# Side-chain changes in a minibinder directed at a Stappiaceae protein

The target was a putative cAMP-dependent kinase protein from Stappiaceae, possibly a single domain of it.

Target sequence: MSLAQDIAILKQIPTLSDFQDDQLRLLAFSAESMDYNRGQRLFDQGDRADGGLVITSGTVSLQTRTKDGFEEIERVGQGTLLGETALLAENKRPCRAEAVDGVRIIRIRRALFKRMIQEFPELAQRLLDQRAQQFRETVSALKPIGEKMAELEQINAERRVRDDEKQS

Starting minibinder sequence: QEEEAEAIRRLRRLLFQRIALYMAKIGSKLLTTPEKIELYVELGIFFSWFEEVLEAFFESFSEDDYEDKVEAIARALEEAAQ

The two are predicted to dock like this:
């Protein structure tokens, strides 16, 4: 797979969509390209995550542990970023990732991504703005439900006080 | 039943406290680059925590209740979005 194809795939990823072409080229050039055969494990559930994986070719099965063993949750393909949070913070893989066919990925280590942010501080602001907007939208969607629940709780509390007064 | 209602009220209170905290941090005007990265990560952890809490909350109900409650929430959100 060529560097140009890798850059085109990186542009599709929402986390990276505000990166400029030069920034994406630097990221693609500096990241690690890795290949997997069918049945090989990209990572296991609970593994320490040192960054994100971008699928550039093939299909990956995401699986979680159940009482009956590992069960497939989802299949993902080209243009998927696995481990977005791991780009900036140490965490653990929430699932197992296994190659369904011939898979190629770009591994973006946390150290590399942090150097990109240090070199281009406006990226930190864009990342924060995107997630802050998502947070505000989530809060706005939940606010009417929370207000309704609070009203019902007050009505129930008033009913309990009335019932107690009648018994006393 | 009554213990579940108390747990729900406690969860809602904790959720609103966290929302208020992050709204205040998002509104701060003089964040350094490291502070912006930290807040970005904290918001991601909040969403992961929120999803886990919602899943655990819905698992505490019978499976018959789960789909009805999800549909009711979705319908209420659609009506509020008008």
């Amino acid at each position: 797979m060529s560097l140009a194809q890798d850059i085109a795939i990186l542009k599709q990823i929402p986390t990276l969509s505000d990166f400029q072409d030069d920034q994406l080229r630097l990221l693609a050039f500096s990241a690690e390209s890795m290949d997997y055969n069918r049945g090989q494990r990209l990572f296991d559930q609970g593994d320490r995550a040192d960054g994100g994986l971008v699928i550039t070719s093939g299909t990956v099965s995401l699986q979680t542990r159940t009482k009956d063993g590992f069960e497939e949750i989802e299949r993902v393909g080209q243009g998927t970023l696995l481990g977005e949070t791991a780009l900036l913070a140490e965490n653990k893989r929430p699932c197992r990732a296994e190659a369904v066919d011939g898979v190629r990925i770009i591994r973006i280590r946390r150290a590399l991504f942090k150097r990109m942010i240090q070199e281009f501080p406006e990226l930190a602001q864009r990342l924060l703005d995107q997630r802050a907007q998502q947070f505000r939208e989530t809060v706005s969607a939940l606010k009417p439900i929370g207000e309704k629940m609070a009203e019902l709780e007050q009505i129930n509390a008033e009913r309990r006080v009335r019932d107690d007064e009648k018994q006393s | 039943q009554e213990e579940e209602a108390e747990a729900i009220r406690r969860l809602r209170r904790l959720l609103f406290q966290r929302i208020a905290l992050y709204m205040a941090k998002i509104g701060s005007k003089l964040l350094t680059t490291p502070e912006k990265i930290e807040l970005y990560v904290e918001l991601g952890i909040f969403f992961s925590w929120f999803e886990e809490v919602l899943e655990a909350f819905f698992e505490s109900f019978s499976e018959d209740d789960y789909e009805d409650k999800v549909e009711a929430i979705a319908r209420a959100l659609e009506e509020a979005a008008q």

All structures and binding effects described here were predicted by computation, and none was measured.

## Helices 1 and 2 along the target's surface

The first step, K to I at position 36 with L to I at position 54, was predicted to preserve affinity relative to the starting design, which remained the baseline. The binder's K36 had hydrogen-bonded to target Q125 and rested against L128. Isoleucine lost that bond but lay against target A124, Q125 and L128, while I54 reached target I145, where leucine had made no lasting contact. Added nonpolar contact may have offset the lost bond.

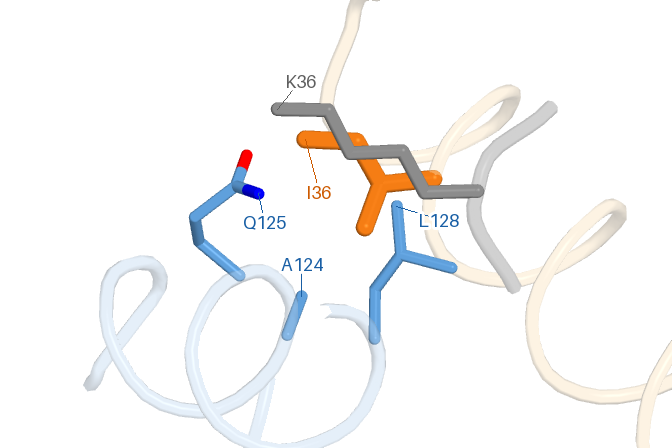
K to I at position 36 near target A124, Q125 and L128, with the old side chain gray, the new one orange and target residues blue. Here and below, any dashes link polar atoms that lie close in one sampled model; only those that persist from model to model count as bonds in the text.

I to G at position 19, again with L to I at position 54, appeared to hurt predicted binding. The binder's I19 had covered target F135 and V139, and the variant could not be placed with confidence. Since I54 had been tolerated in the first step, glycine was the likelier cause: it offers no side chain for packing and tends to destabilize helices.

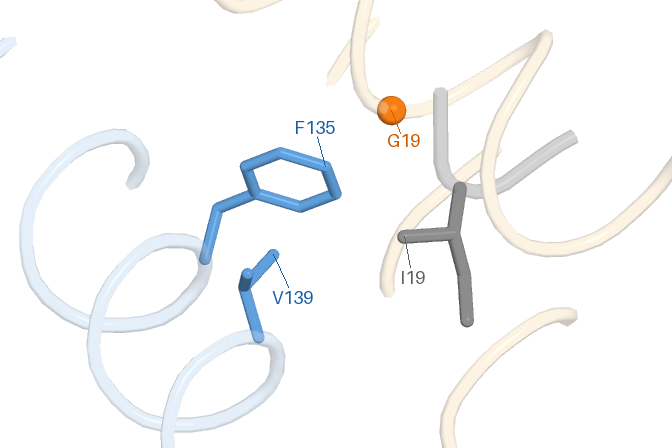
I to G at position 19, with target F135 and V139.

When I to S at position 19, K to R at position 36, F to V at position 47 and F to Q at position 50 were applied, computed binding went down. No reliable complex emerged. The binder's F47 had lain against target Q134, F135 and T138, and F50 against L142. Shrinking these residues and I19, with polar replacements at 19 and 50, probably left too little cover for a largely hydrophobic surface.

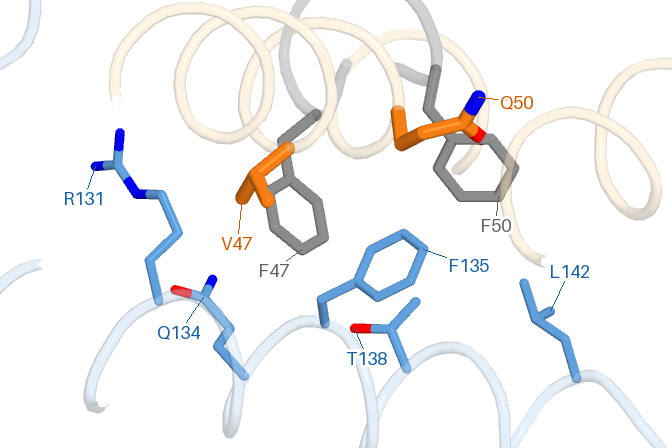
F to V at position 47 and F to Q at position 50, overlaid on the earlier pose, with target Q134, F135, T138 and L142.

Swapping in Y to W at position 40 and F to T at position 47 gave a much stronger predicted binder, which became the baseline. The binder's Y40 had hydrogen-bonded to target E84 and packed against L88, L127 and R131. The larger tryptophan kept that packing, extended to T85 and donated a hydrogen bond to the backbone of L127 instead. The smaller T47 touched only target T138, with which the binder's E51 now formed a hydrogen bond. Either mutation could have supplied the gain.

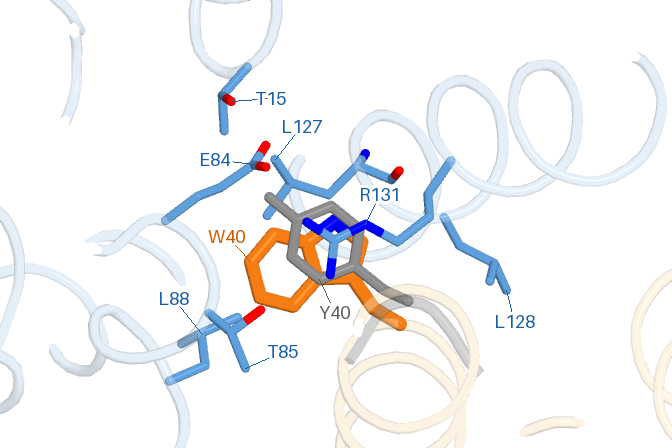
Y to W at position 40, with target E84, T85, L88, L127 and R131.

## The far end of helix 2, helix 3 and the central contacts

With E to L at position 51, F to A at position 58, E to R at position 67 and L to F at position 77, predicted binding fell sharply, and the mutations were discarded. The binding mode became uncertain. Leucine could not reproduce the hydrogen bond from E51 to target T138, and alanine removed the ring that had met target I145. Binder positions 67 and 77 had no persistent target contact, so any effect there may have been indirect.

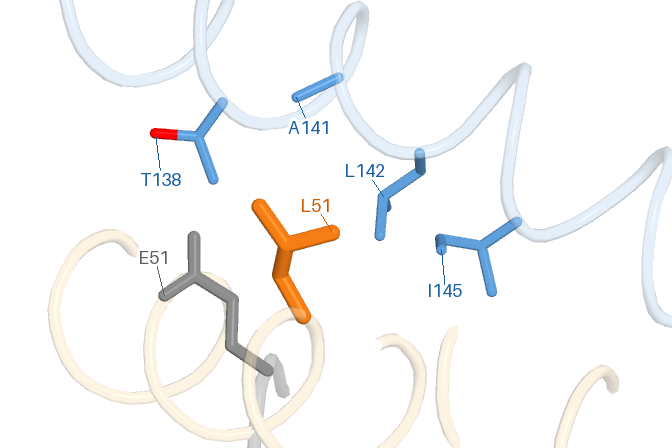
E to L at position 51, with target T138, A141, L142 and I145.

The combination of I to V at position 19, I to L at position 37, L to Y at position 43 and I to L at position 73 was predicted to reduce affinity greatly, and was not retained. Its placement was unreliable. The binder's I37 had met target L88 and I117, and L43 had sat against R131 and F135. Three mutations were conservative, so crowding by tyrosine at 43 was a plausible, though unproven, explanation.

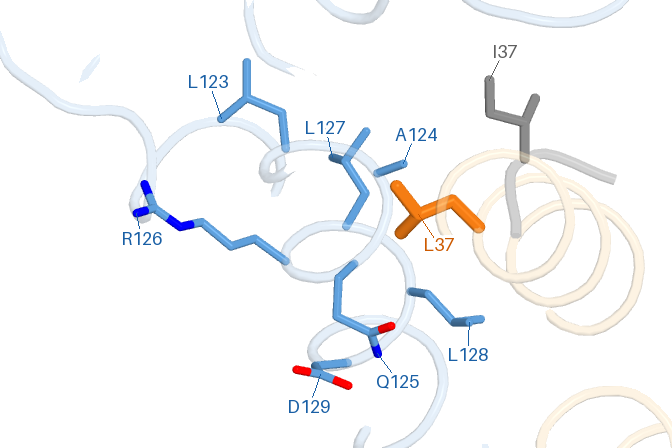
I to L at position 37, overlaid on the earlier pose, with target residues L123 through D129.

E to R at position 6, E to S at position 35 and L to I at position 54 seemed to hurt predicted binding severely, leaving the baseline unchanged. None of these binder residues had held a consistent target contact, and the variant had no dependable pose. The contacts did not explain the loss.

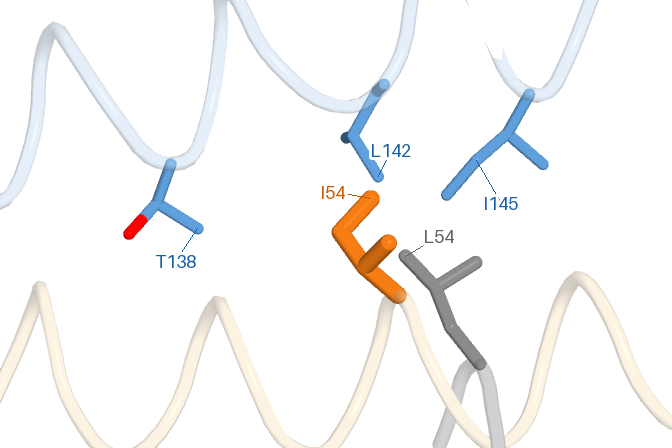
L to I at position 54, overlaid on the earlier pose, with target T138, L142 and I145.

Once T to S at position 33 and E to L at position 63 were applied, computed binding dropped steeply, with no trustworthy complex, and both were set aside. The binder's T33 had only grazed target I117, P121 and A124, whereas E63 had formed a salt bridge with R159. Removing that charge pair may have mattered, although the two mutations were not separated.

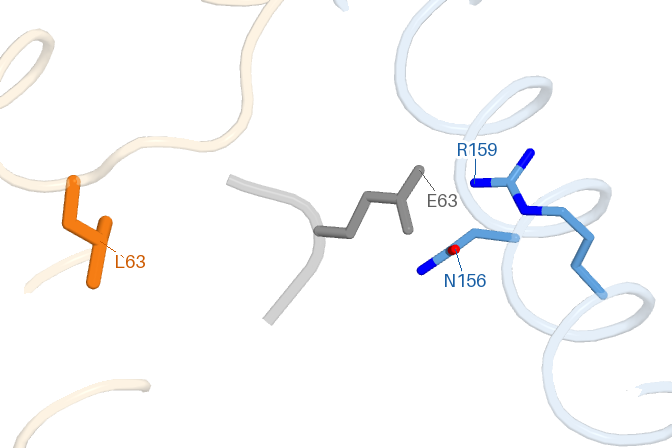
E to L at position 63, overlaid on the earlier pose, with target N156 and R159.

## The region around target L128, R131 and F135

Introducing L to A at position 39, L to M at position 43 and L to A at position 77 produced a far weaker predicted binder, which was dropped. Its position on the target was unresolved. Alanine at 39 was probably too short to reach target L128 as leucine had, and methionine brought a more flexible chain to the site beside R131 and F135. Truncating L77 might also have loosened the binder's own fold.

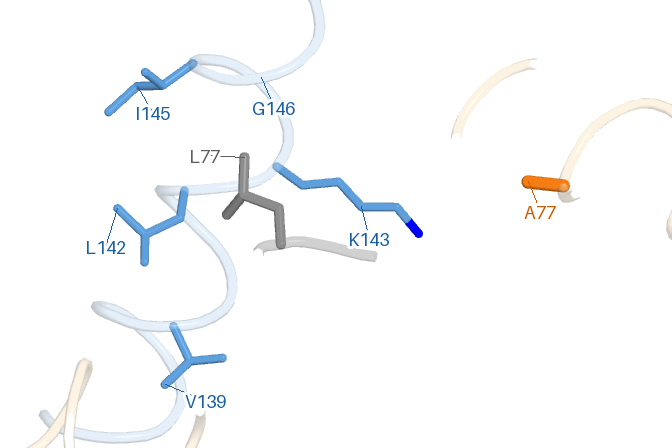
L to A at position 77, overlaid on the earlier pose, with target V139, L142, K143, I145 and G146.

Under Y to F at position 22, L to M at position 43 and F to A at position 58, predicted binding went down, and the baseline stood. The binder's F22 still met target F135, and M43 still met R131 and F135, but A58 lost the contact with I145. The pose shifted: binder V41 gained target L88, while M23, I26 and T47 parted from V139, F135 and T138, respectively. Keeping local contacts was apparently insufficient to hold the wider interface in place.

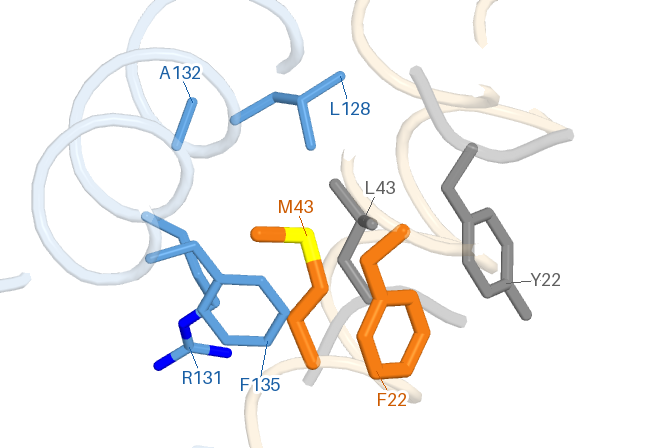
L to M at position 43 and Y to F at position 22, with target L128, R131, A132 and F135.

M to D at position 23, L to W at position 39, W to H at position 40 and L to I at position 43 were together predicted to reduce affinity substantially, and none was kept. No convincing pose was found. Aspartate put a charge where methionine had covered target F135 and V139, tryptophan added bulk beside L128, and histidine offered less surface to L88 and L127. Any of these could have disturbed the fit.

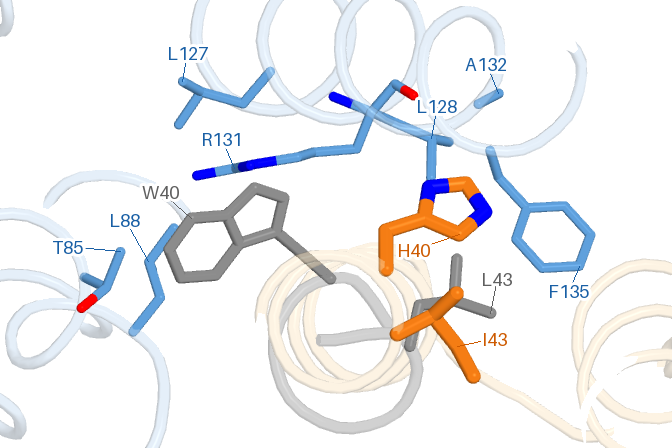
W to H at position 40 and L to I at position 43, with target L88, L127, R131 and F135.

## Position 40 and the margins of the interface

W to Y at position 40, V to L at position 41, F to A at position 61 and E to L at position 67 appeared to help predicted binding, and formed the new baseline. The restored tyrosine hydrogen-bonded to target E84 and R131 while packing against L88 and L127. The binder's L41 met target L88, where valine had met A89, and I37 gained A124. Positions 61 and 67 remained without stable target contact. A better fit around L88 may have contributed, but no mutation was tested alone.

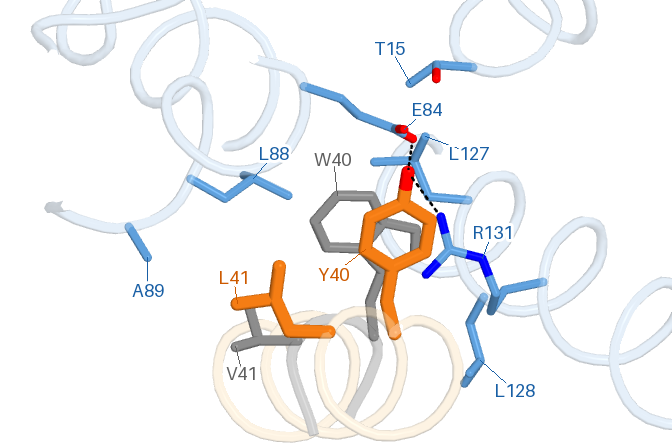
W to Y at position 40 and V to L at position 41, with target E84, L88, A89, L127 and R131.

When Y to I at position 22, L to Y at position 43 and E to N at position 63 were applied, computed binding declined heavily, and the variant was rejected. It could not be positioned reliably. Binder Y22 and L43 had both rested on target F135, whereas E63 by then only brushed R159. This second loss involving Y43 was consistent with limited room there, although removing the ring at 22 could also have been responsible.

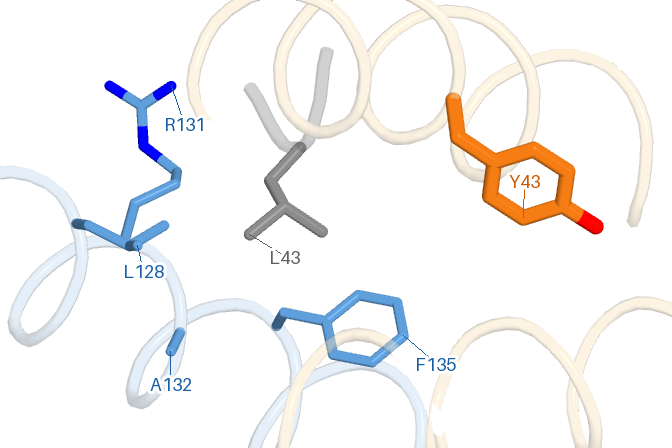
L to Y at position 43, overlaid on the earlier pose, with target L128, R131, A132 and F135.

Swapping in R to H at position 12, F to W at position 16 and Y to E at position 40 left a much weaker predicted binder, which was not carried forward. Its pose was uncertain. Glutamate replaced the ring that had lain against target L88 and L127 and put a negative charge near E84, a likely mismatch. Tryptophan also enlarged a residue that had touched target L142, while binder R12 had lacked a lasting contact.

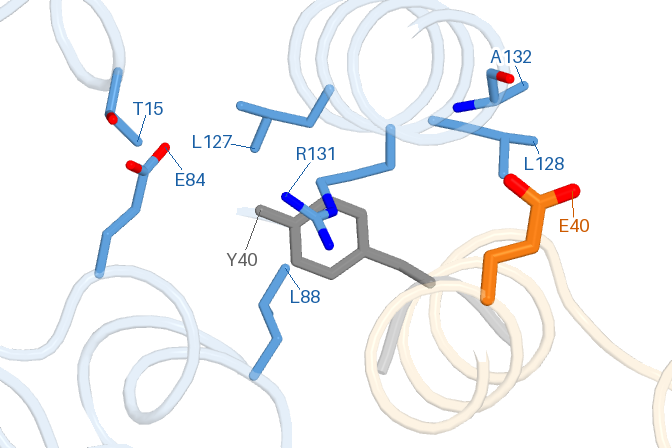
Y to E at position 40, with target E84, L88, L127 and R131.

With Q to Y at position 1, I to Y at position 8 and Y to W at position 40, predicted binding stayed put, as did the baseline. The binder's Y1 reached target R159, and Y8 met L152 in place of M149 and E153. W40 added target T85 but lacked tyrosine's side-chain hydrogen bonds, and binder L41 lost L88. Either large aromatic thus seemed acceptable at 40, hinting that the earlier gain with tryptophan owed something to the mutation at 47.

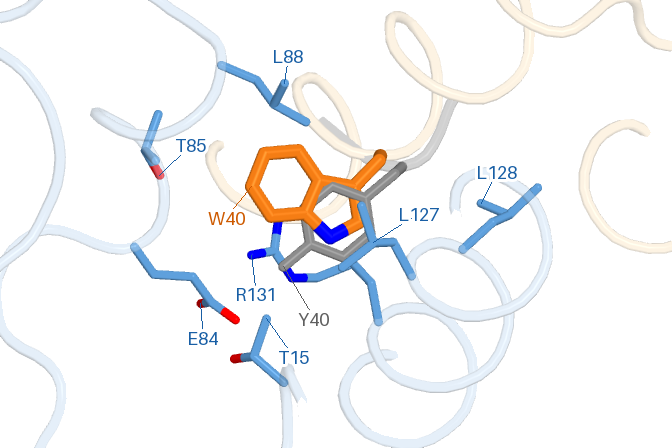
Y to W at position 40, with target E84, T85, L88, L127 and R131.

## The stretch from target F135 to M149

R to N at position 12 with F to Y at position 57 was predicted to preserve affinity, and did not displace the baseline. The binder's N12 picked up target M149. Y57 kept the contact with target I145 and exchanged K148 for P144, suggesting that this edge could accommodate a hydroxyl on the ring.

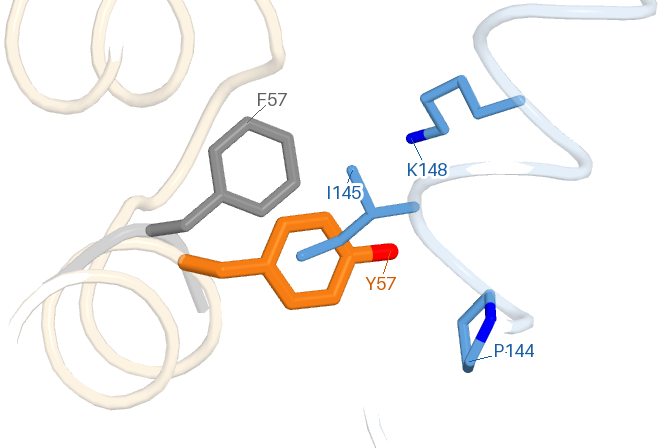
F to Y at position 57, with the old binder overlaid on the new pose beside target P144, I145 and K148.

Q to S at position 1, L to A at position 39, F to I at position 57 and F to K at position 58 seemed to hurt predicted binding badly, and were discarded. No credible complex remained. The variant lacked the rings that had met target P144, I145 and K148, as well as the leucine against L128. The cost probably lay in this lost packing, since binder Q1 had scarcely touched the target.

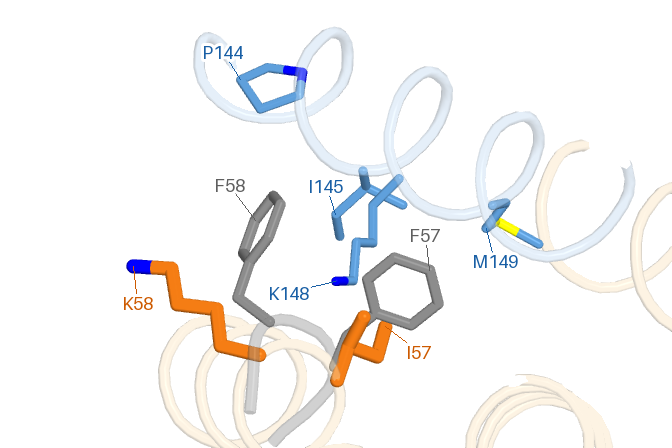
F to I at position 57 and F to K at position 58, overlaid on the earlier pose, with target P144, I145, K148 and M149.

When F to Y at position 46, T to I at position 47 and F to V at position 50 were applied, computed binding went up, and the variant became the baseline. Y46 stayed against target F135. I47 lay against target R131, Q134 and F135, where threonine had reached only T138, and V50 kept T138 and L142 while releasing V139 and I145. Binder F16 gained target G146, although I19 lost F135 and E51 lost its hydrogen bond to T138. Redistributing bulk along helix 2 may have seated it better, but the individual contributions were unresolved.

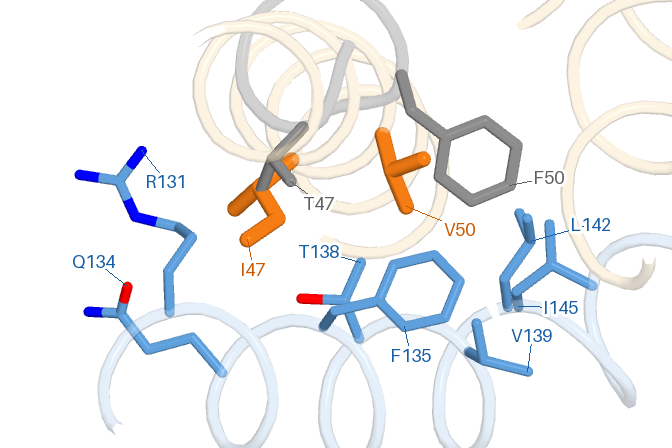
T to I at position 47 and F to V at position 50, with target R131, Q134, F135, T138 and L142.

## The interface as a whole

That variant was the best overall, with a confidently modelled interface and far stronger predicted binding than the starting design. It differed from the start by L41, Y46, I47, V50, A61 and L67.

Final sequence: QEEEAEAIRRLRRLLFQRIALYMAKIGSKLLTTPEKIELYLELGIYISWVEEVLEAFFESASEDDYLDKVEAIARALEEAAQ

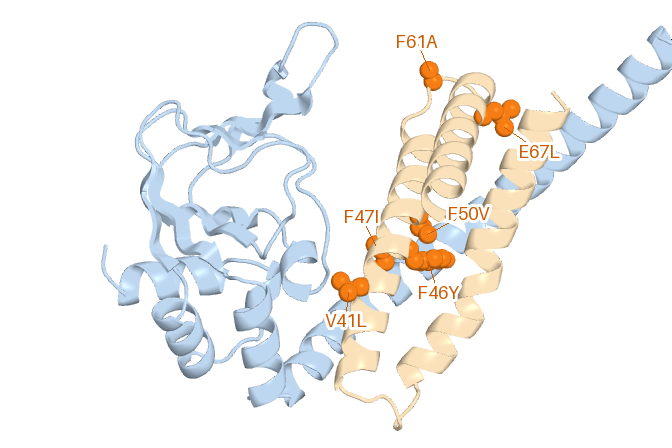
The final complex, with the target pale blue, the binder pale orange and side chains that differ from the start as orange spheres.

The predictions favored broad hydrophobic coverage of the target helix bearing L128, F135, V139, L142 and I145. Binder Y22, M23, I26, L43, Y46 and I47 surrounded target F135, while I19 covered V139 and L39 covered L128. Position 40 suited a large aromatic, tyrosine or tryptophan, against target L88, L127 and R131, with aliphatic neighbors at 37 and 41. Medium-sized branched residues at 47 and 50 accompanied the best result, as did aromatic rings at 57 and 58 near target I145. Polar contacts, from binder K36 to target Q125 and from R12 to E153, lay at the margins and appeared replaceable.

The predictions disfavored variants that shrank positions 19, 39 or 58, replaced leucine at 43, or put an acidic residue at 23 or 40. Because every step combined mutations, these preferences remained inferences from groups of changes.